The starting design is a nanobody of 123 residues, modelled with all three of its binding loops against a Bet v I/Major latex protein domain-containing protein from Malvaceae. Every structure and binding outcome described here is a computational prediction, not a measurement.

The target sequence is: MGVFTYESEIVTAIPPAKMFKACILDGDTLIPKIVPQVFKSVEYLEGNGEPGSIRKVTFAQGNQFNYMKQKVEALDTEKFEYIYSVIEGDPLMNMLDKITYEMKLEDSPGGGSICKTSSKYYTIGDIELKEEAIKPGKEKASGVLFKSIEAYLVANPNAY

The starting nanobody sequence is: QVQLQESGGGLVQPGGSLRLSCAASGFNFSAHVMNWVRQAPGEGREWVSSISWYRDRKYYADSVKGRFTIARDNVKNTLYLLMDSLKSDDTAVYYCARSKGFRPRKESTFDSWGQGTQVTVSS

Predicted complex (target, then binder):
């Protein structure tokens, strides 16, 4: 079993508390609304967003993937930390046991937020996973999501 | 560390009104779903109302809908329950409770509770 780790960082004009509320606490409602070309729906199958909750993400028609299931591993509203895993579905490509995402939102010197993401890809057995097969897709998806949320919050300053 | 303290209960005649308050401290109040739950003498706890962390989503038990209003002030870290048209069946200890989850639902579990405030509606 191998573990591949990738890290990324996006700066936004939105303070961490508001970004955390939009992206993480309301993400199941907001994200399909503002990025409908990628995400069709998010539905909680178990729990209400707390650690241990299970949710099903359905991708929009025409995408590479059809669905995934995610588990909320940890959530800290004080430190703006969030950990969740993809535990089932197309993004695992029959090559991964899981993908774990760890997010942390920090104050930016300019008054917005630094959105840090760490992702870990846990391979099945000795399957060799090439970095270039993962990194470009992940980097695009992360950047589009945070910037789409930023644009929404700029246009809706009273939200959250 | 989480602290919830209710106030505003008391004795009131049927048809009267009361406003309950719950002062919150020790956590990021504005990020959590908050609830009122009541317990009548000799009965189990009954969910009354929930308010999302973004104040535009409010939920009520059928028994209080149209009579009670939940509200919050995220600057003062205070949860409110405005109770109008009170009935003797509303007599109970009212508790402020924090949800574990971030979606308001009747089946939500709670991870923090206040000590309660007594509401008595005498007929």
């Amino acid at each position: 079993m191998g573990v591949f780790t990738y890290e990324s960082e996006i700066v936004t004009a939105i303070p961490p508390a508001k970004m955390f509320k939009a992206c993480i606490l309301d993400g199941d409602t907001l994200i399909p609304k503002i990025v409908p070309q990628v995400f069709k729906s998010v539905e909680y199958l178990e729990g209400n967003g707390e650690p241990g909750s299970i949710r099903k993400v359905t991708f929009a028609q025409g995408n590479q993937f059809n669905y995934m299931k995610q588990k909320v591993e940890a959530l800290d509203t004080e430190k703006f930390e969030y950990i969740y895993s993809v535990i089932e579905g197309d993004p695992l490509m029959n090559m991964l046991d899981k993908i774990t995402y760890e997010m942390k939102l920090e104050d930016s010197p300019g008054g917005g937020s630094i959105c840090k993401t760490s992702s870990k890809y846990y391979t099945i057995g000795d399957i060799e996973l090439k970095e270039e097969a993962i990194k470009p897709g992940k980097e695009k998806a992360s950047g589009v999501l945070f910037k789409s949320i930023e644009a929404y919050l700029v246009a809706n300053p009273n939200a959250y | 560390q989480v602290q919830l303290q209710e106030s505003g209960g008391g004795l009131v005649q049927p048809g009267g009104s009361l406003r309950l308050s719950c002062a919150a401290s020790g956590f990021n109040f504005s990020a959590h779903v908050m609830n009122w739950v009541r317990q009548a003498p000799g009965e189990g706890r009954e969910w009354v109302s929930s308010i999302s962390w973004y104040r535009d989503r409010k939920y009520y038990a059928d028994s209080v809908k149209g009579r009670f209003t939940i509200a919050r002030d995220n600057v003062k870290n205070t949860l409110y329950l405005l109770m109008d048209s009170l009935k003797s069946d509303d007599t109970a200890v009212y508790y402020c409770a924090r949800s574990k989850g971030f979606r308001p639902r009747k089946e939500s579990t709670f991870d923090s509770w206040g000590q309660g405030t007594q509401v008595t509606v005498s007929s």

In the binder's CDR1 loop, Asn28 hydrogen bonds to target Thr77 and Glu78, and Ser30 to target Lys21. Binder Ala31 rests on target Thr77, to which binder His32 makes a hydrogen bond. In CDR2, Trp53 lies across target Lys21, Leu25, Asp26 and Tyr160, with binder Tyr54 beside it. In CDR3, Phe102 covers target Leu25, Glu50, Leu75 and Thr77, while binder Arg103 forms a salt bridge with target Asp28. This design is the first running best, and each candidate is made from the running best and compared with it.

The first candidate changes binder alanine 31 to leucine, tyrosine 54 to glycine and phenylalanine 102 to isoleucine. Its engagement with the target is predicted to fade. Leu31 reaches further than alanine, adding target Lys21, Leu25 and Phe80, but Gly54 gives up target Asp26 and Tyr160, and Ile102 loses target Glu50, Leu75 and Thr77. The binder's Ser30 hydrogen bond and Arg103 salt bridge also disappear. Removing two aromatic rings may outweigh the new packing, though the swaps cannot be judged separately.

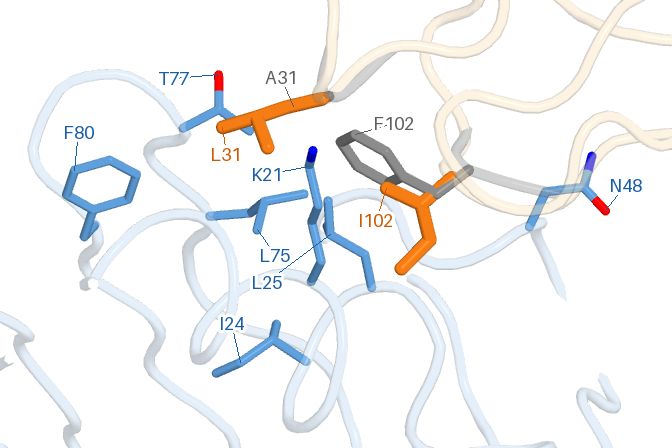
Binder phenylalanine 102 to isoleucine and alanine 31 to leucine are shown near target Lys21, Leu25 and Thr77, with old side chains gray, new ones orange and target residues blue. In every panel, a dashed line is a polar contact in that particular model; the description keeps to bonds found in a majority of the models.

The next candidate combines binder asparagine 28 to threonine, phenylalanine 102 to glutamine and arginine 103 to tryptophan. In the prediction, these swaps seem to hurt binding badly. The nanobody can no longer be placed reliably, so its new contacts are unknown. The original residues supply hydrogen bonds around target Thr77, nonpolar cover for target Leu25 and a charge partner for target Asp28, and disturbing any of these could be responsible.

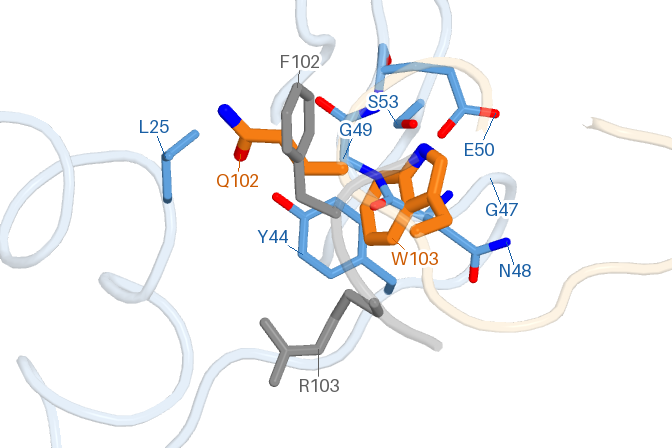
Binder arginine 103 to tryptophan and phenylalanine 102 to glutamine are laid onto the earlier pose, near target Leu25, Tyr44 and Asn48.

If the binder takes on tyrosine 54 to arginine alone, its engagement is expected to be impaired. Tyrosine packs against target Asp26 and Tyr160 and hydrogen bonds to the aspartate. Arginine keeps both neighbours and replaces the hydrogen bond with a salt bridge. A charge pair at a protein surface must compete with water, and here it may not repay the loss of a rigid ring.

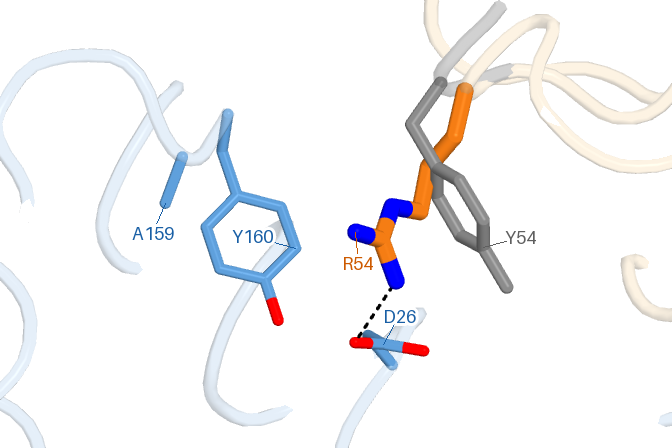
Binder tyrosine 54 to arginine is shown with target Asp26, Ala159 and Tyr160.

Changing binder histidine 32 to leucine, lysine 100 to histidine and phenylalanine 102 to threonine gives a large computed regression from the running best. No dependable pose emerges. The swaps remove the side chain that hydrogen bonds to target Thr77, the lysine lying along target Glu50 and the ring over target Leu25 and Leu75, so there are several plausible causes.

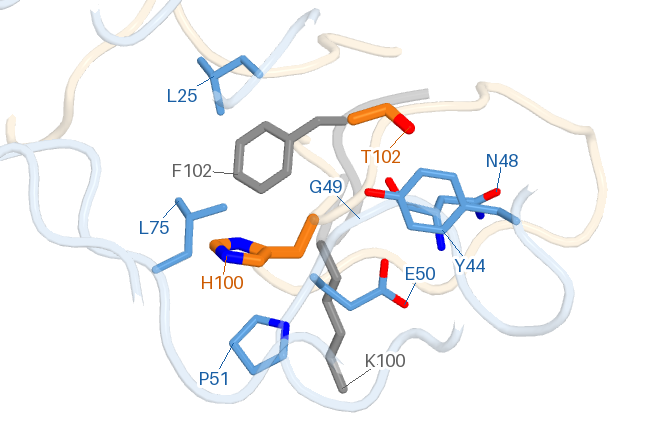
Binder phenylalanine 102 to threonine and lysine 100 to histidine are laid onto the earlier pose, near target Leu25, Glu50 and Leu75.

Introduced into this binder, serine 30 to glycine with arginine 103 to tyrosine is a severe setback for predicted binding. Again the placement is uncertain. Glycine lacks the hydroxyl that bonds to target Lys21. Tyrosine might pack against target Tyr44 and Asn48 as arginine does, but it offers no positive charge to target Asp28.

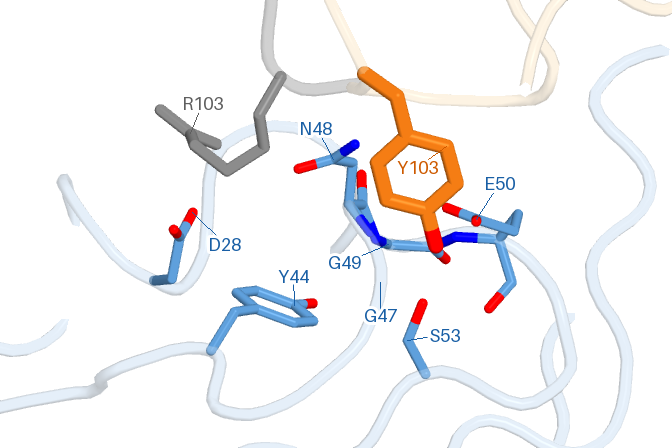
Binder arginine 103 to tyrosine is laid onto the earlier pose, near target Asp28, Tyr44 and Asn48.

With binder serine 108 to leucine, modelled engagement with the target intensifies. This CDR3 residue only grazes target Asn48 before and after the swap, and elsewhere binder Tyr54 stops packing against target Asp26. The contacts do not explain the gain. The candidate becomes the running best, and Leu108 is carried forward.

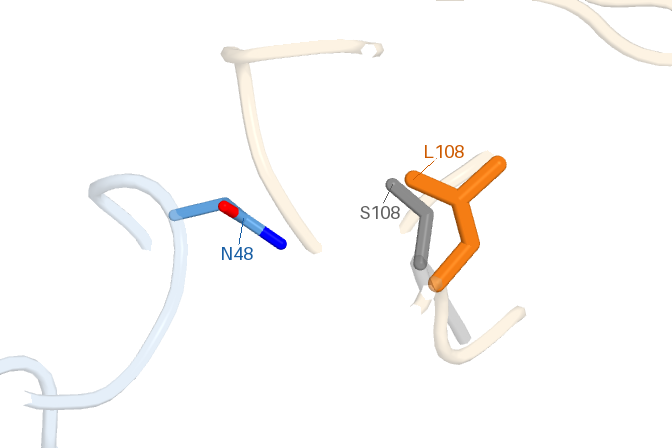
Binder serine 108 to leucine is shown with target Asn48.

Pairing binder lysine 100 to arginine with arginine 103 to tyrosine seems to hurt predicted binding greatly. The complex has no trustworthy arrangement. The first swap preserves a positive charge for target Glu50, whereas the second removes the one paired with target Asp28. Since the other candidates lacking binder Arg103 also fare very poorly, its loss is the likelier cause, although it is not isolated.

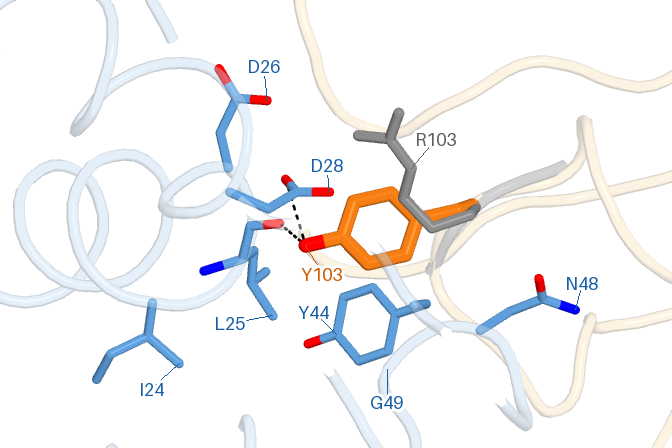
Binder arginine 103 to tyrosine is shown with target Leu25, Asp28, Tyr44 and Asn48.

If the binder takes on only phenylalanine 102 to threonine, its engagement is predicted to be impaired. Threonine keeps the contact with target Leu25 and the backbone hydrogen bond to target Asn48, and even adds a side-chain bond to that residue's backbone. It does not reach target Leu75 or Thr77, however. Broad nonpolar coverage appears to be worth more here than an added hydrogen bond.

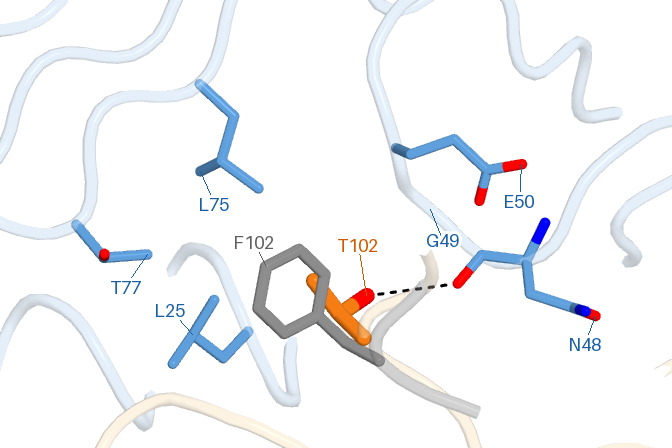
Binder phenylalanine 102 to threonine is shown with target Leu25, Asn48, Leu75 and Thr77.

Swapping binder tyrosine 54 to asparagine is a predicted regression from the running best. In that design the tyrosine lies against target Ala159 and Tyr160, whereas the shorter, polar asparagine merely brushes the latter. Binder Phe102 gains contact with target Glu50, apparently without making up the difference. Together with the arginine result, this suggests that binder position 54 prefers a ring.

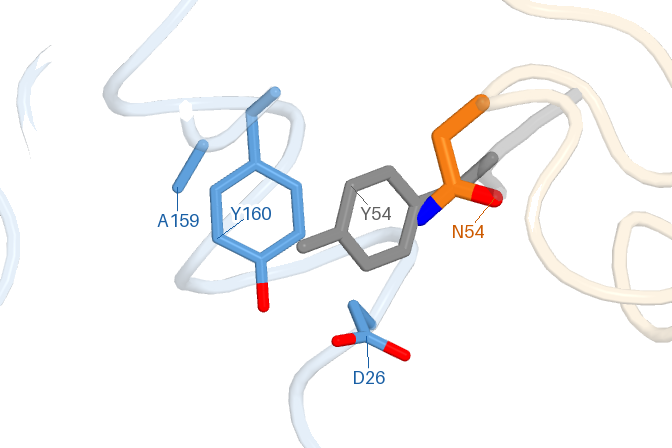
Binder tyrosine 54 to asparagine is shown with target Asp26, Ala159 and Tyr160.

Introduced alone, binder lysine 100 to phenylalanine is a major setback for modelled binding. Lysine lies along target Glu50, and with phenylalanine the nanobody finds no convincing position. A flexible, positive side chain plausibly suits this acidic loop residue better than a bulky, neutral ring. Even a position with modest contacts can be very sensitive to what occupies it.

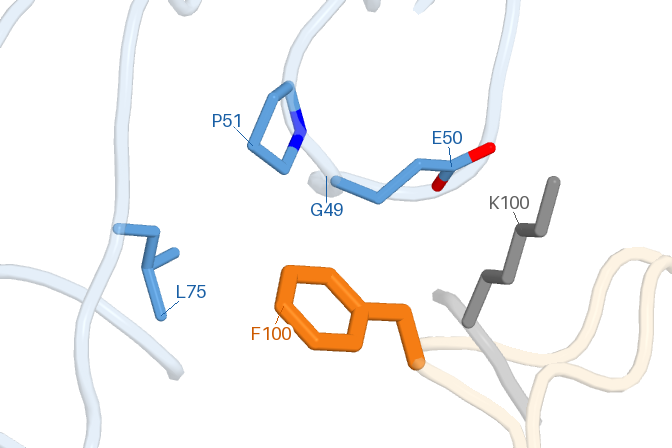
Binder lysine 100 to phenylalanine is laid onto the earlier pose, near target Gly49, Glu50 and Pro51.

The next candidate changes binder alanine 31 to leucine and serine 99 to alanine. Its engagement is expected to intensify. Leu31 keeps target Thr77 and extends to target Lys21 and Leu25, while binder position 99 has no lasting target contact in either form. Binder Asn28 gains packing against target Glu78, and binder Ser30 loses its hydrogen bond. Fuller packing at position 31 is the visible explanation, but an effect of Ala99 on the CDR3 loop cannot be excluded. Both swaps enter the running best.

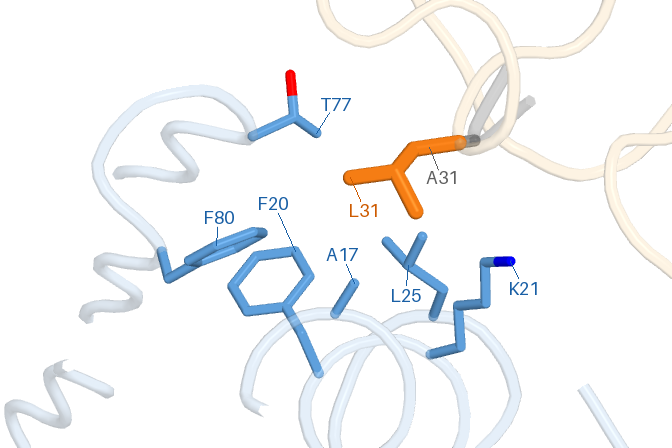
Binder alanine 31 to leucine is shown with target Lys21, Leu25, Thr77 and Phe80.

Binder serine 30 to aspartate, together with lysine 100 to arginine, seems to help computed binding. Ser30 makes only glancing contact with target Lys21, whereas the negative Asp30 forms a salt bridge with it. Arg100 lies against target Glu50 as lysine does. The new charge pair is the likelier source of the gain, though neither swap is tested alone. Both are carried forward.

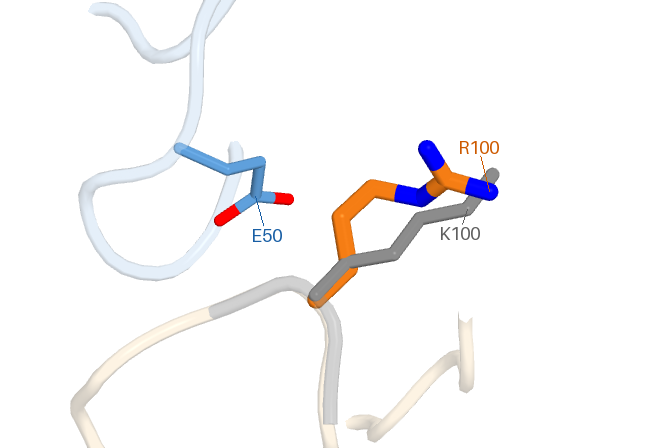
Binder lysine 100 to arginine is shown with target Glu50.

If the binder takes on tryptophan 53 to glutamine and lysine 106 to leucine, its engagement is expected to be impaired. The broad tryptophan ring spans target Lys21, Leu25, Asp26 and Tyr160, while glutamine only skims the lysine and leucine. In CDR3, position 106 loses a faint contact with target Asn48. Binder Leu31 and Tyr54 pick up some packing, but probably too little to replace the tryptophan. Neither swap is kept.

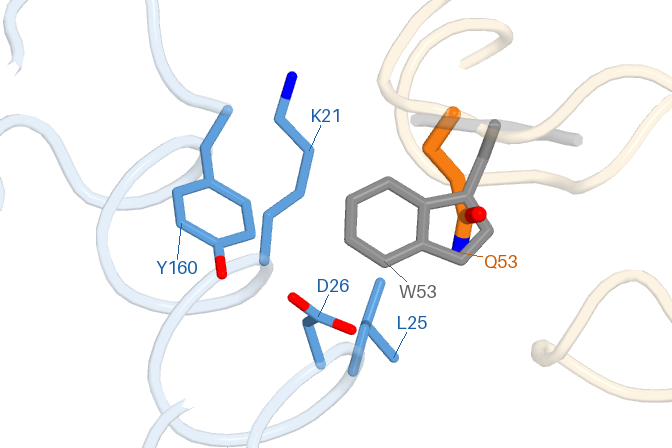
Binder tryptophan 53 to glutamine is shown with target Lys21, Leu25, Asp26 and Tyr160.

On its own, binder phenylalanine 102 to isoleucine is a computed regression from the running best. Isoleucine touches target Leu25 and Gly49 and retains the backbone bond to target Asn48, but like threonine it loses target Leu75 and Thr77. Being hydrophobic is apparently not enough, and the position seems to need the reach of the ring.

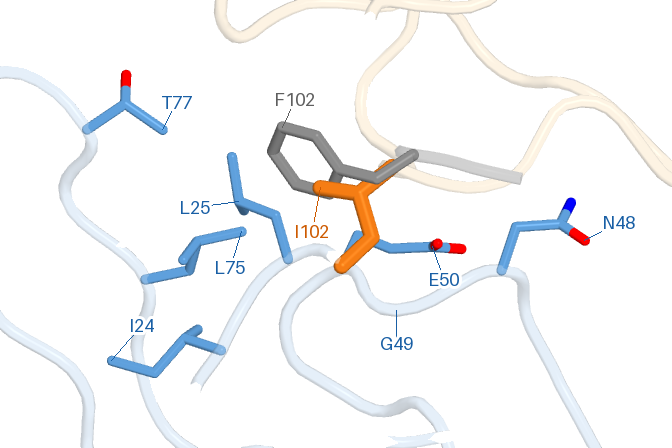
Binder phenylalanine 102 to isoleucine is shown with target Leu25, Gly49, Leu75 and Thr77.

Introduced together, binder leucine 31 to methionine, tyrosine 54 to phenylalanine and arginine 100 to lysine are an improvement for predicted binding. Met31 keeps target Lys21, Leu25 and Thr77, and trades target Phe20 for Ala17 and Phe80. Phe54 packs against target Asp26 as well as Tyr160, suggesting that the tyrosine hydroxyl is dispensable. The restored Lys100 still meets target Glu50, and binder Phe102 adds target Gly49. All three swaps pass into the running best, although this comparison cannot divide the credit.

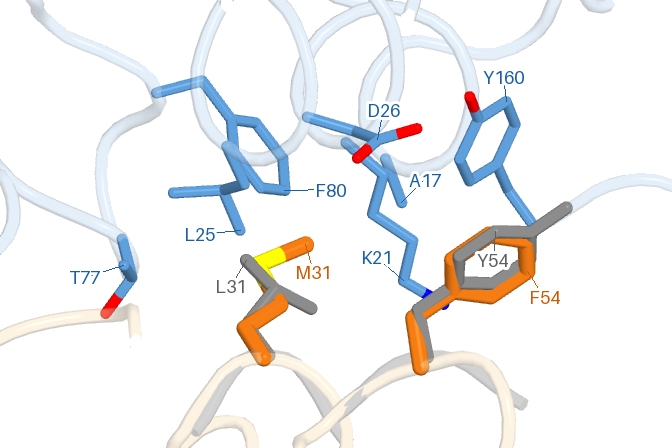
Binder leucine 31 to methionine and tyrosine 54 to phenylalanine are shown with target Ala17, Asp26, Phe80 and Tyr160.

With binder methionine 31 to leucine, predicted engagement fades sharply. Leucine holds target Lys21, Leu25 and Thr77 but loses target Ala17 and Phe80. The decline comes even though binder Arg55 no longer sits close to the like charge of target Lys33. This single swap isolates position 31, and suggests that the longer, unbranched methionine fits surface that leucine reaches less well. Met31 stays.

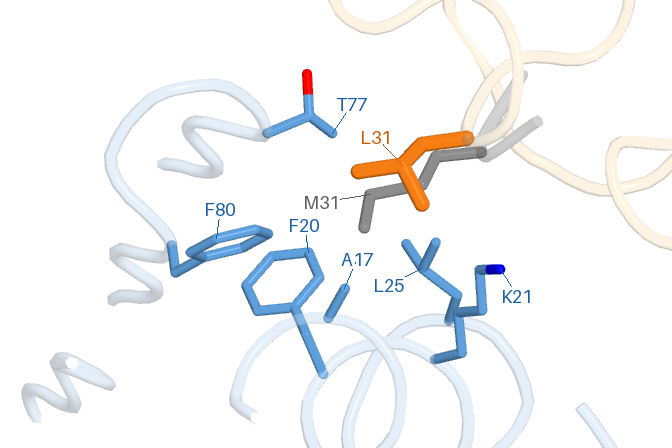
Binder methionine 31 to leucine is shown with target Ala17, Lys21, Leu25 and Phe80.

The best design overall is therefore the candidate that introduces Met31 and Phe54. Relative to the start, it carries serine 30 to aspartate, alanine 31 to methionine, tyrosine 54 to phenylalanine, serine 99 to alanine and serine 108 to leucine. It is predicted to bind far better than the starting design, and its interface is modelled with confidence.

Its sequence is: QVQLQESGGGLVQPGGSLRLSCAASGFNFDMHVMNWVRQAPGEGREWVSSISWFRDRKYYADSVKGRFTIARDNVKNTLYLLMDSLKSDDTAVYYCARAKGFRPRKELTFDSWGQGTQVTVSS

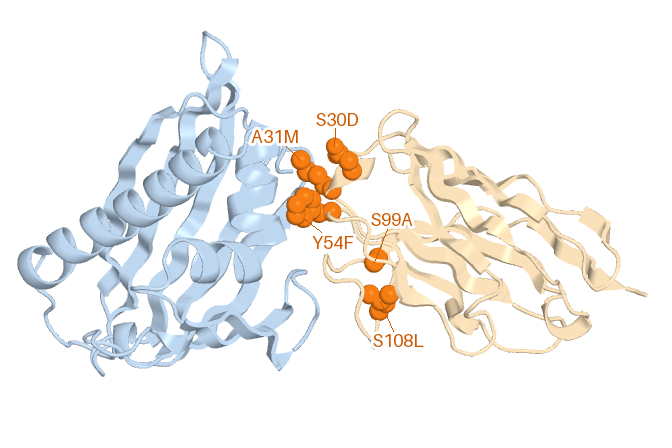
The whole final complex is shown with the target pale blue, the binder pale orange and the side chains that differ from the start as orange spheres.

Against this target, the predictions favor large nonpolar side chains gathered around target Leu25. On the binder, these are methionine at 31, reaching target Ala17 and Phe80, phenylalanine at 102, reaching target Leu75 and Thr77, and probably tryptophan at 53, with another aromatic ring at 54 against target Tyr160. Around this centre they favor complementary charges: aspartate at 30 for target Lys21, lysine or arginine at 100 for target Glu50, and arginine at 103 for target Asp28, though the evidence for 30 and 103 comes from combined swaps. The favored design also keeps the hydrogen bonds from binder Asn28 and His32 to the target loop bearing Thr77, and from the CDR3 backbone to target Asn48. Leucine at binder position 108 is favored for reasons the contacts do not reveal.

The predictions argue against shortening binder Met31 to leucine, putting aromatic rings in place of the positive residues at 100 or 103, and giving up the rings at 53, 54 or 102. At 54 and 102, even a new salt bridge or hydrogen bond does not appear to make up for the lost ring.